Designing a minibinder against a Paraburkholderia LprI family protein

The target was a lysozyme inhibitor LprI family protein from Paraburkholderia.

Target sequence: MPVTKLIFLSLRNIASTIFLVMASYSAYASTIYSVPFDYKRATPTNIYFSGKTEAEISRFCKTQSHASQADVDACAHRDFEKASAELLKRASEVGNAYKSGDVELEENGQPTAGPYFLKSMAAWADFRDAACYAETYALGEASSRYVEFWDCMTRITKALTNELSSPKD

Starting minibinder sequence: MKLNKMKLEYKILEAGVSADQLAKISDDKLDKMLDKFGNTDETVAVVGSDIHEYLEEHIDELIA

Predicted starting complex, target first:
Amino acid sequence: MPVTKLIFLSLRNIASTIFLVMASYSAYASTIYSVPFDYKRATPTNIYFSGKTEAEISRFCKTQSHASQADVDACAHRDFEKASAELLKRASEVGNAYKSGDVELEENGQPTAGPYFLKSMAAWADFRDAACYAETYALGEASSRYVEFWDCMTRITKALTNELSSPKD
Amino acid sequence: MKLNKMKLEYKILEAGVSADQLAKISDDKLDKMLDKFGNTDETVAVVGSDIHEYLEEHIDELIA
Repeated sequence: MPVTKLIFLSLRNIASTIFLVMASYSAYASTIYSVPFDYKRATPTNIYFSGKTEAEISRFCKTQSHASQADVDACAHRDFEKASAELLKRASEVGNAYKSGDVELEENGQPTAGPYFLKSMAAWADFRDAACYAETYALGEASSRYVEFWDCMTRITKALTNELSSPKD
Repeated sequence: MKLNKMKLEYKILEAGVSADQLAKISDDKLDKMLDKFGNTDETVAVVGSDIHEYLEEHIDELIA
């Protein structure tokens, strides 16, 4: 009856493995998911690079000579800050155009466009943030995962700026 | 940097305030926020960080 003994031993090993995995998930959940990275609280990069001119920072981020991982992360974060500033500029131009057109719509008792544009921008921001957190956490504990976060944020932010800048034929 | 009201509304949305909540913030309160944050030598990123911190503390008062 050696097969029955082997099955019993295998089931005991499986049960022990399941318990260890569940214990690991519990400890992992309390350490990894207790306080996710909040990108909105990240130090602005001009503060990180305090004492350097914009030209000096640009040269450093281009060459990355002797850059630490924190420096590389800050350079990626800076790319996002620049992309975010460009989106702010373009989105405010589009929003102002809707607001200007809404004056006549309001006078005529019609629904206005501006509030829907603001709703679309809020929903887009939620989409971008969720998508980039998903991509980042799928990498696990990789040392470059925050570079990937900022690169994702930059990519999606630039895509919306490009969309808002496209002519409508 | 200088914010206008539209750019301020955008920074409020970026901080995680919903469009429905933003609609509850009176023009008077938005104008006070413009006075506080909207004309500074700081970068857009620093001003955005300051607005986010302010909203975490005051959003319930702003939408009341």

All structures and outcomes here were computed predictions, with no experimental check.

The first candidate carried Val44Ala, in the binder's fourth helix, where valine only grazed the target's Leu88. Predicted affinity decreased sharply, and the starting sequence remained the working design. The alanine variant could not be placed reliably on the target. So slight a contact hardly explained this, although valine may also have supported the binder's own packing.

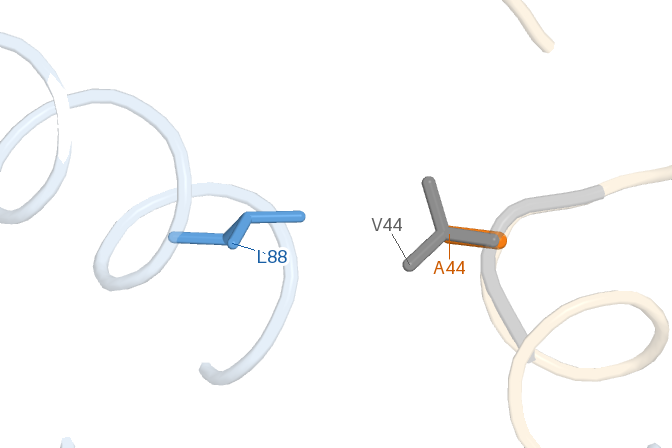
Val44Ala beside target Leu88, with the old side chain in gray, the new one in orange and the target in blue. Dashes in these pictures mark polar contacts in a single prediction; only those that persist from model to model count as bonds in the text.

Next came Lys7Glu, in the first helix, where lysine lay against the target's Leu88 and Ser92. The predicted effect was positive, and the substitution entered the working design. Glutamate kept both contacts. Elsewhere, binder Asn4 gained a hydrogen bond to target Ser92, binder Met6 reached target Lys99, and binder Tyr10 formed a hydrogen bond to the backbone of target Ala91. A negative charge plausibly suited the target's nearby Lys89, though no salt bridge appeared.

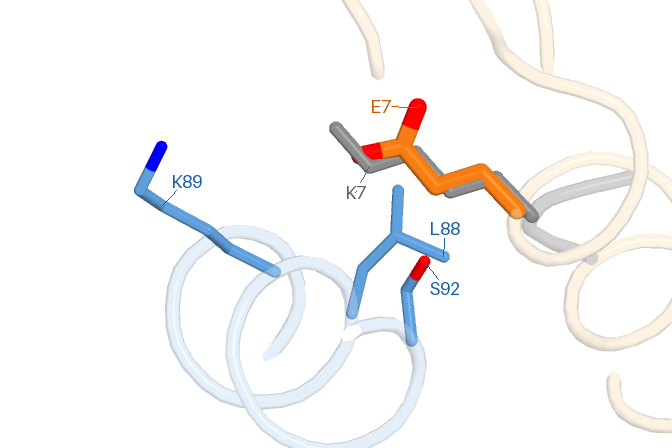
Lys7Glu with target residues Leu88, Lys89 and Ser92.

Thr43Phe changed a binder loop residue that rested on the target's Asn46. It was predicted to impair binding severely and was dropped. Phenylalanine still touched Asn46, so the contacts offered no explanation; perhaps the loop accommodated a bulky aromatic ring poorly.

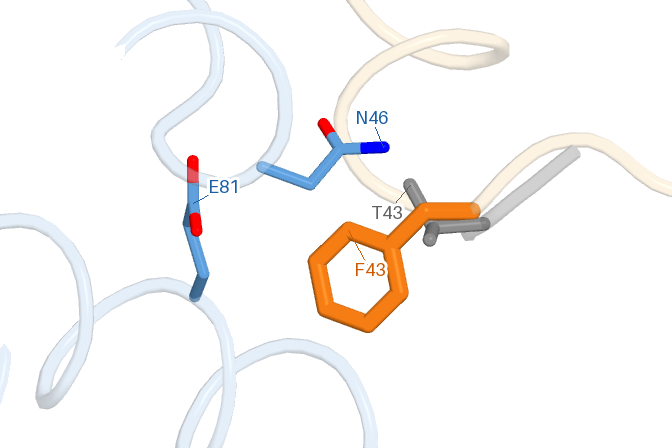
Thr43Phe with target Asn46 and Glu81.

Glu7Leu replaced the binder's recently acquired glutamate, which touched target Leu88 and Ser92. The predicted effect was strongly negative, so glutamate stayed. No dependable bound arrangement emerged. Leucine might have seemed a natural partner for another leucine, but this position apparently needed the acidic group more than extra hydrophobic surface.

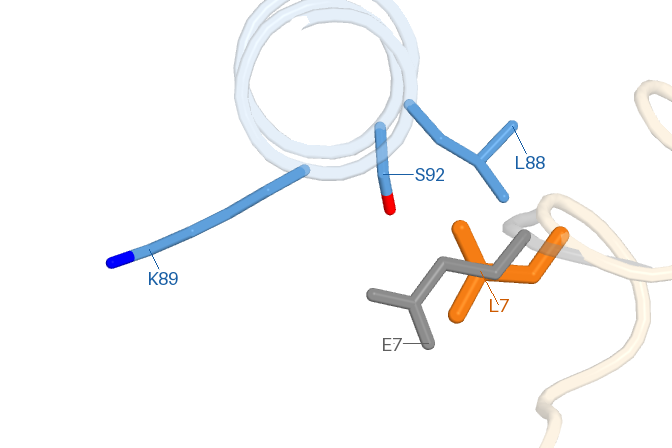
Glu7Leu near the target's Leu88, Lys89 and Ser92.

In the fourth helix, Ser49Pro altered a serine that just brushed target Pro44. Predicted affinity fell steeply, and the candidate was set aside. The new proline settled against Pro44 and binder Glu14 gained a salt bridge to target Arg128, but binder Val46 lost target Pro44 and Ile47, and binder Met6 lost target Lys99. Proline lacks a backbone amide hydrogen and probably distorted the helix.

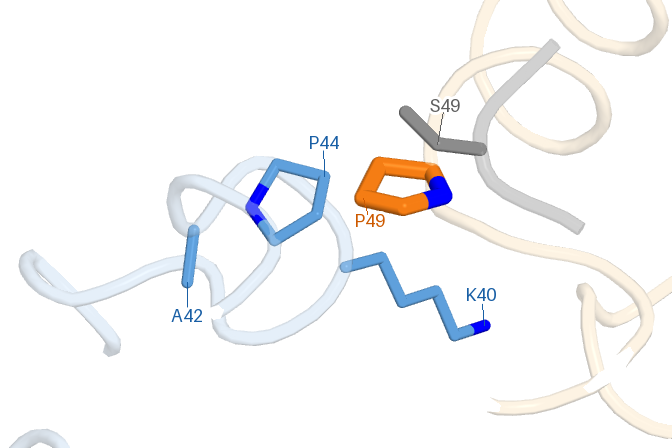
Ser49Pro alongside target Lys40, Ala42 and Pro44.

Back in the first helix, Lys11Leu exchanged a lysine that leaned on target Leu88. This substitution was predicted to improve binding greatly, and it joined Lys7Glu in the working design. Leucine kept the Leu88 contact, probably offering a better nonpolar partner with no charge to bury. Binder Tyr10 gained target Leu87 while losing Ser92, Phe117 and its hydrogen bond to Ala91. Binder Glu14 formed a salt bridge with target Arg128, and binder Val44 reached target Ala85.

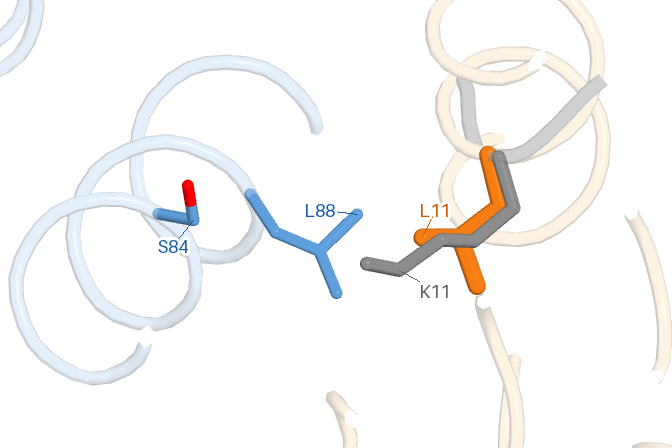
Lys11Leu with target Ser84 and Leu88.

His52Lys concerned a fourth-helix histidine lying against target Lys40. Predicted affinity decreased, and histidine was retained. The new lysine still touched Lys40, but the backbone hydrogen bond from binder Ala15 to that residue disappeared. Repulsion between the two lysines may have displaced the target's side chain.

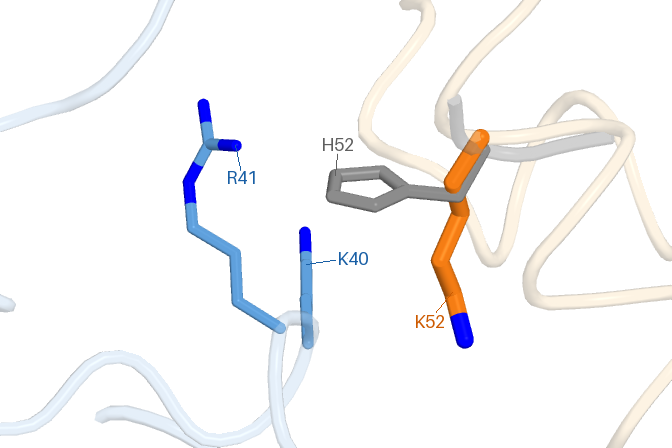
His52Lys beside target Lys40 and Arg41.

Ala15Asp then changed the first-helix alanine that made this backbone hydrogen bond to target Lys40. The predicted effect was neutral, and the substitution was not adopted. Aspartate made the same bond and added no salt bridge, consistent with an interaction that depended little on the side chain.

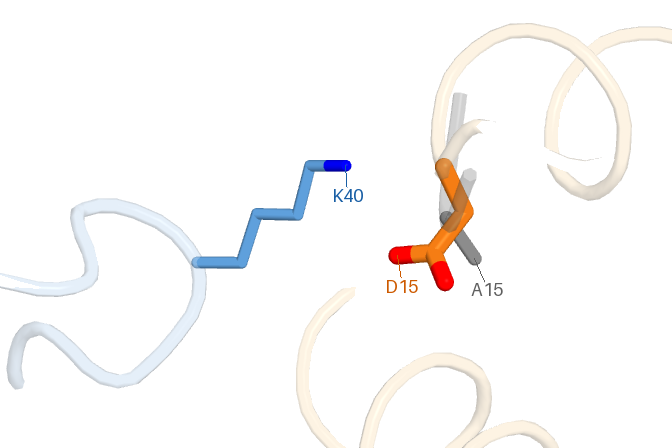
Ala15Asp and the target's Lys40.

With Met6Glu, the binder gave up a first-helix methionine that stretched across target Ser92, Gly95, Asn96 and Lys99. The predicted effect was negative, so methionine remained. Glutamate kept Ser92 and Asn96 and formed a salt bridge with Lys99, but the Gly95 contact went, as did the hydrogen bond from binder Asn4 to target Ser92. The new charge pair apparently could not make up for methionine's broader packing.

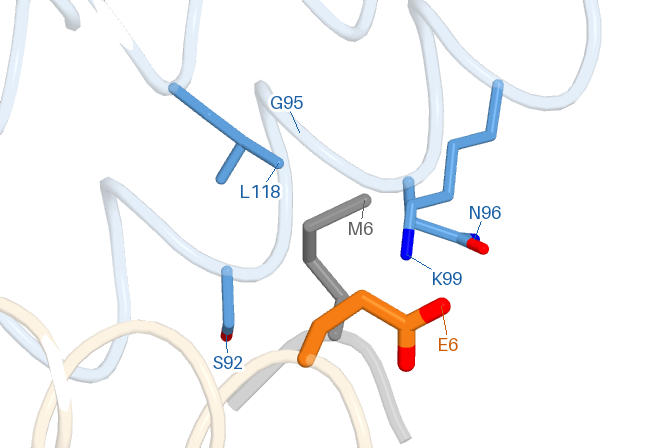
Met6Glu among target Ser92, Gly95, Asn96, Lys99 and Leu118.

In the second helix, Ala19Ser added a hydroxyl to a residue touching target Lys119. Predicted affinity was essentially unchanged, and the working design kept alanine. Serine made the same contact, suggesting that either small side chain fitted.

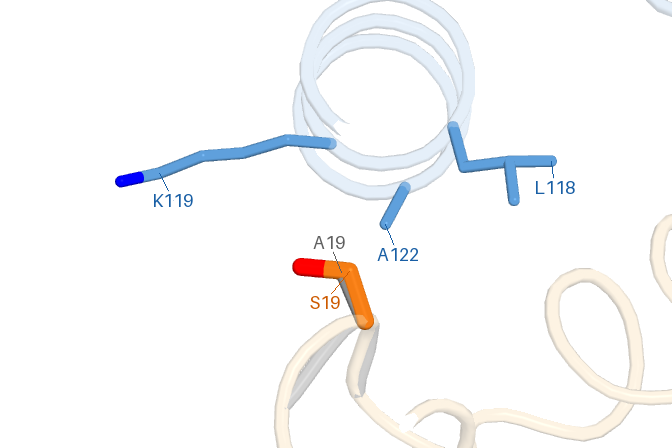
Ala19Ser with target Leu118, Lys119 and Ala122.

Leu11Ala shortened the binder leucine that sat against target Leu88. It was predicted to impair binding greatly and was discarded. Alanine scarcely reached Leu88, binder Val44 lost that residue too, and the salt bridge between binder Glu9 and target Lys99 vanished. Removing lysine's charge was therefore probably only part of leucine's advantage; hydrophobic bulk seemed to matter as well.

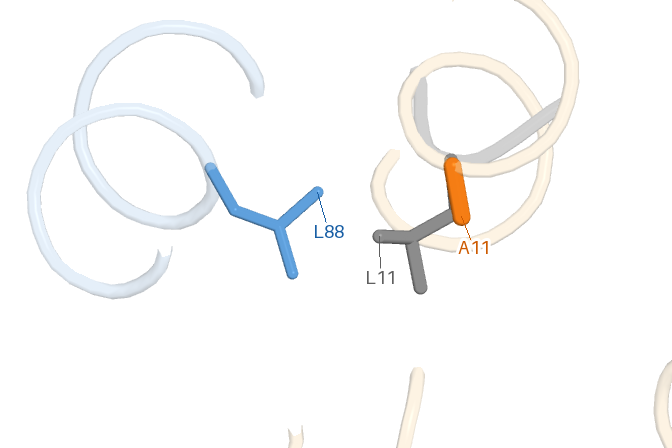
Leu11Ala opposite target Leu88.

His52Glu put an acid in place of the binder histidine resting on target Lys40. Predicted affinity decreased markedly, and histidine again stayed. Glutamate touched Lys40 but formed no salt bridge, and the contacts left the size of the loss unexplained. Since both charges had fared worse, histidine's ring or its largely neutral state may have been what suited the site.

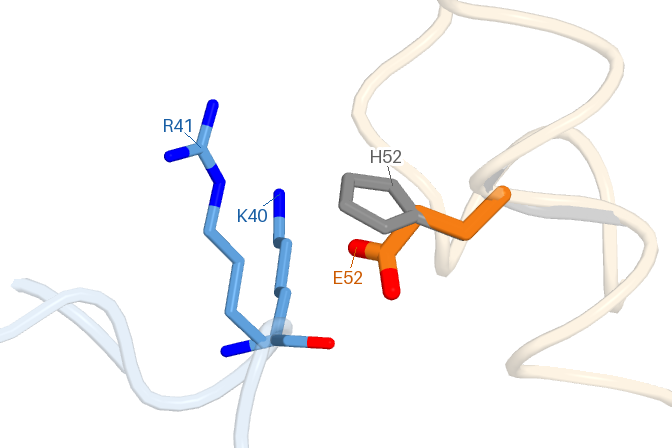
His52Glu with target Lys40 and Arg41.

Glu7Arg reversed the charge of the binder glutamate lying on target Leu88 and Ser92. Its predicted effect was large and negative, leaving the working design as it was. Arginine touched Leu88 and hydrogen-bonded to Ser92, while binder Asn4 lost its own bond to that serine. Glutamate had now outperformed lysine, leucine and arginine, which fitted a preference for negative charge near target Lys89.

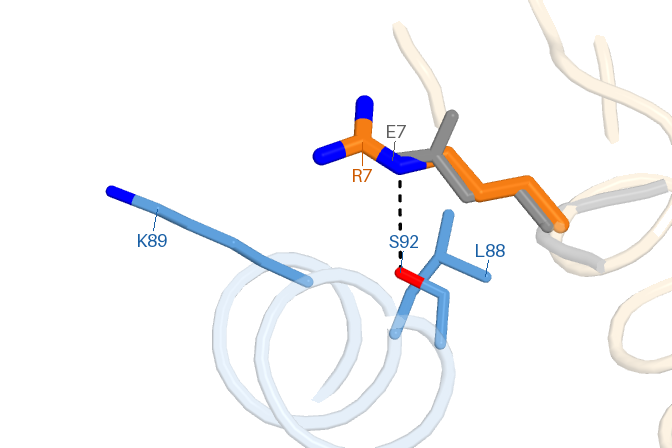
Glu7Arg beside target Leu88, Lys89 and Ser92.

The next candidate, Leu13Lys, changed a first-helix leucine in contact with target Leu118. Predicted affinity dropped sharply, and leucine was kept. The modelled complex was too uncertain for its contacts to be read. A likely cause was the cost of placing a charged amine against a hydrophobic patch.

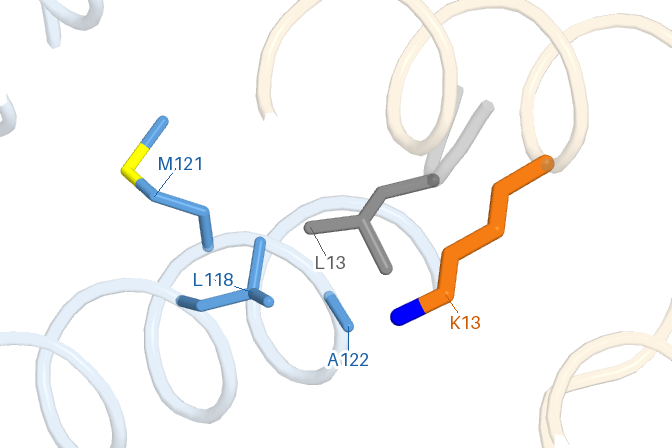
Leu13Lys with target Leu118, Met121 and Ala122.

Thr43Gln returned to the binder's loop threonine, which by then only skimmed target Asn46. Predicted binding hardly moved, and the substitution was not carried forward. Glutamine lay more fully against Asn46 and hydrogen-bonded to target Glu54. Such a bond may have gained little in competition with water, though the loop seemed to tolerate a flexible polar residue better than phenylalanine.

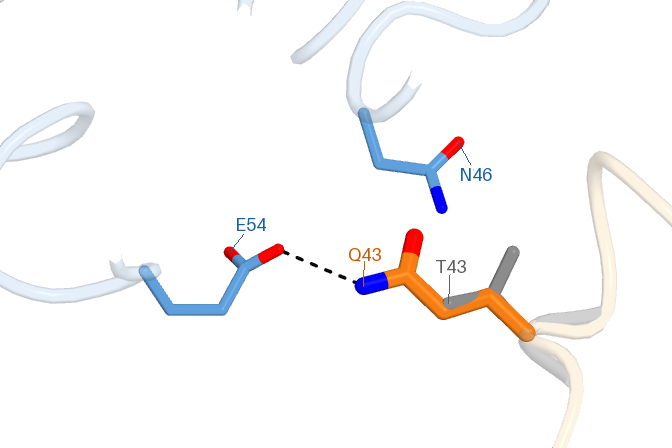
Thr43Gln near the target's Asn46 and Glu54.

Tyr10Leu replaced a first-helix tyrosine nestled among target Leu87, Leu88, Ala91 and Met121. Predicted affinity increased, and this candidate became the working design. Leucine held on to Leu88, Ala91 and Met121, and traded Leu87 for target Ser92. The smaller, wholly nonpolar side chain probably fitted this mostly hydrophobic surface more easily, particularly as tyrosine had already lost its hydrogen bond there.

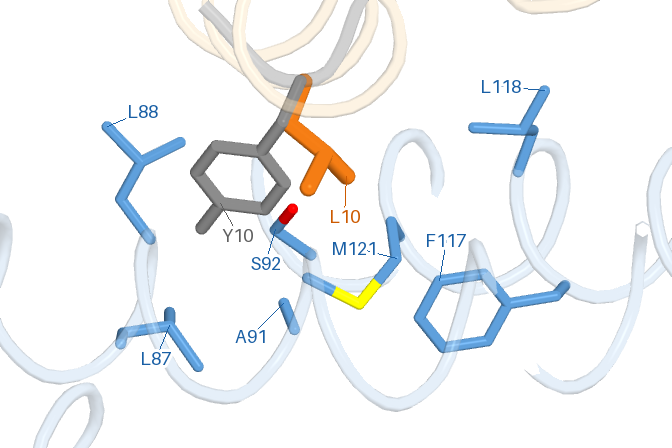
Tyr10Leu among target residues including Leu87, Leu88, Ala91, Ser92 and Met121.

Glu14Leu exchanged the first-helix glutamate that formed a salt bridge with target Arg128. The predicted effect was negligible, so glutamate remained. Leucine made only glancing contacts with target Tyr39, Lys40, Trp124, Ala125 and Arg128, while binder Leu13 lost target Ala122 and binder Val44 lost target Leu88. Either the salt bridge contributed little, or the loose new packing may have offset the losses.

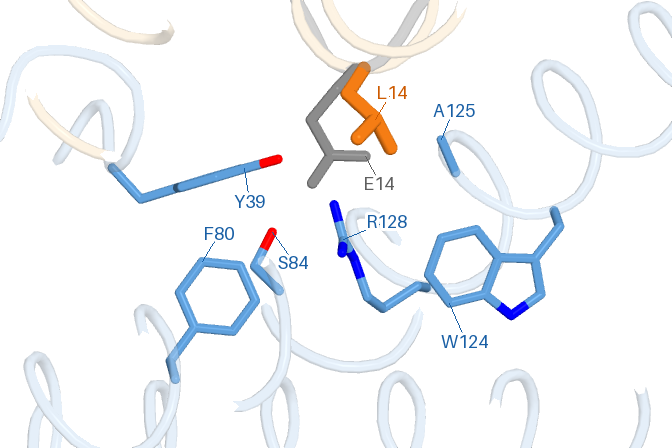
Glu14Leu with target residues including Tyr39, Trp124, Ala125 and Arg128.

The best design overall combined Lys7Glu, Tyr10Leu and Lys11Leu. It was predicted to bind far better than the starting design, and its interface was modelled with confidence.

Final sequence: MKLNKMELELLILEAGVSADQLAKISDDKLDKMLDKFGNTDETVAVVGSDIHEYLEEHIDELIA

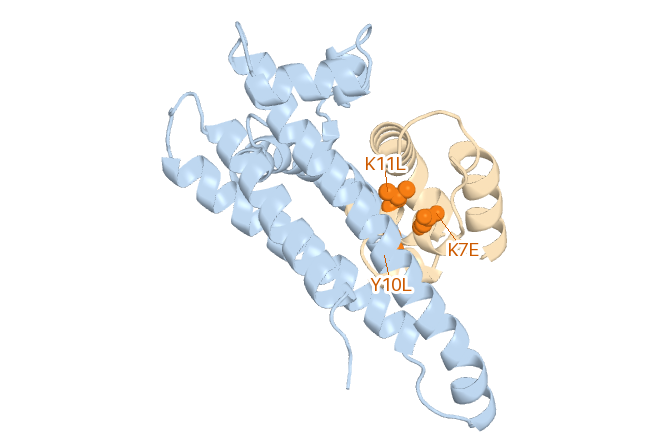
The whole final complex, with the target in pale blue, the binder in pale orange and the substituted side chains as orange spheres.

Taken together, the predictions favored a binder whose first helix presented a nonpolar face, with Leu10, Leu11 and Leu13 covering the target's Leu88, Ala91, Leu118, Met121 and Ala122. Beside that face, they favored methionine over glutamate at binder position 6 and glutamate at position 7. In the fourth helix, they favored keeping Val44 against target Ala85 and Leu88, and His52 against target Lys40. Binder positions 14, 15 and 19 tolerated the one alternative tried at each, and position 43 accepted polar glutamine.

The changes to avoid in the binder, according to the predictions, were shrinking Leu11 or Val44 to alanine, lysine at 11 or 13, a basic residue or leucine at 7, either charge at 52, phenylalanine at 43 and proline within the fourth helix. A new salt bridge or hydrogen bond did not by itself raise predicted affinity; the gains came with well-fitted leucines around the target's Leu88 and an acidic residue at their edge.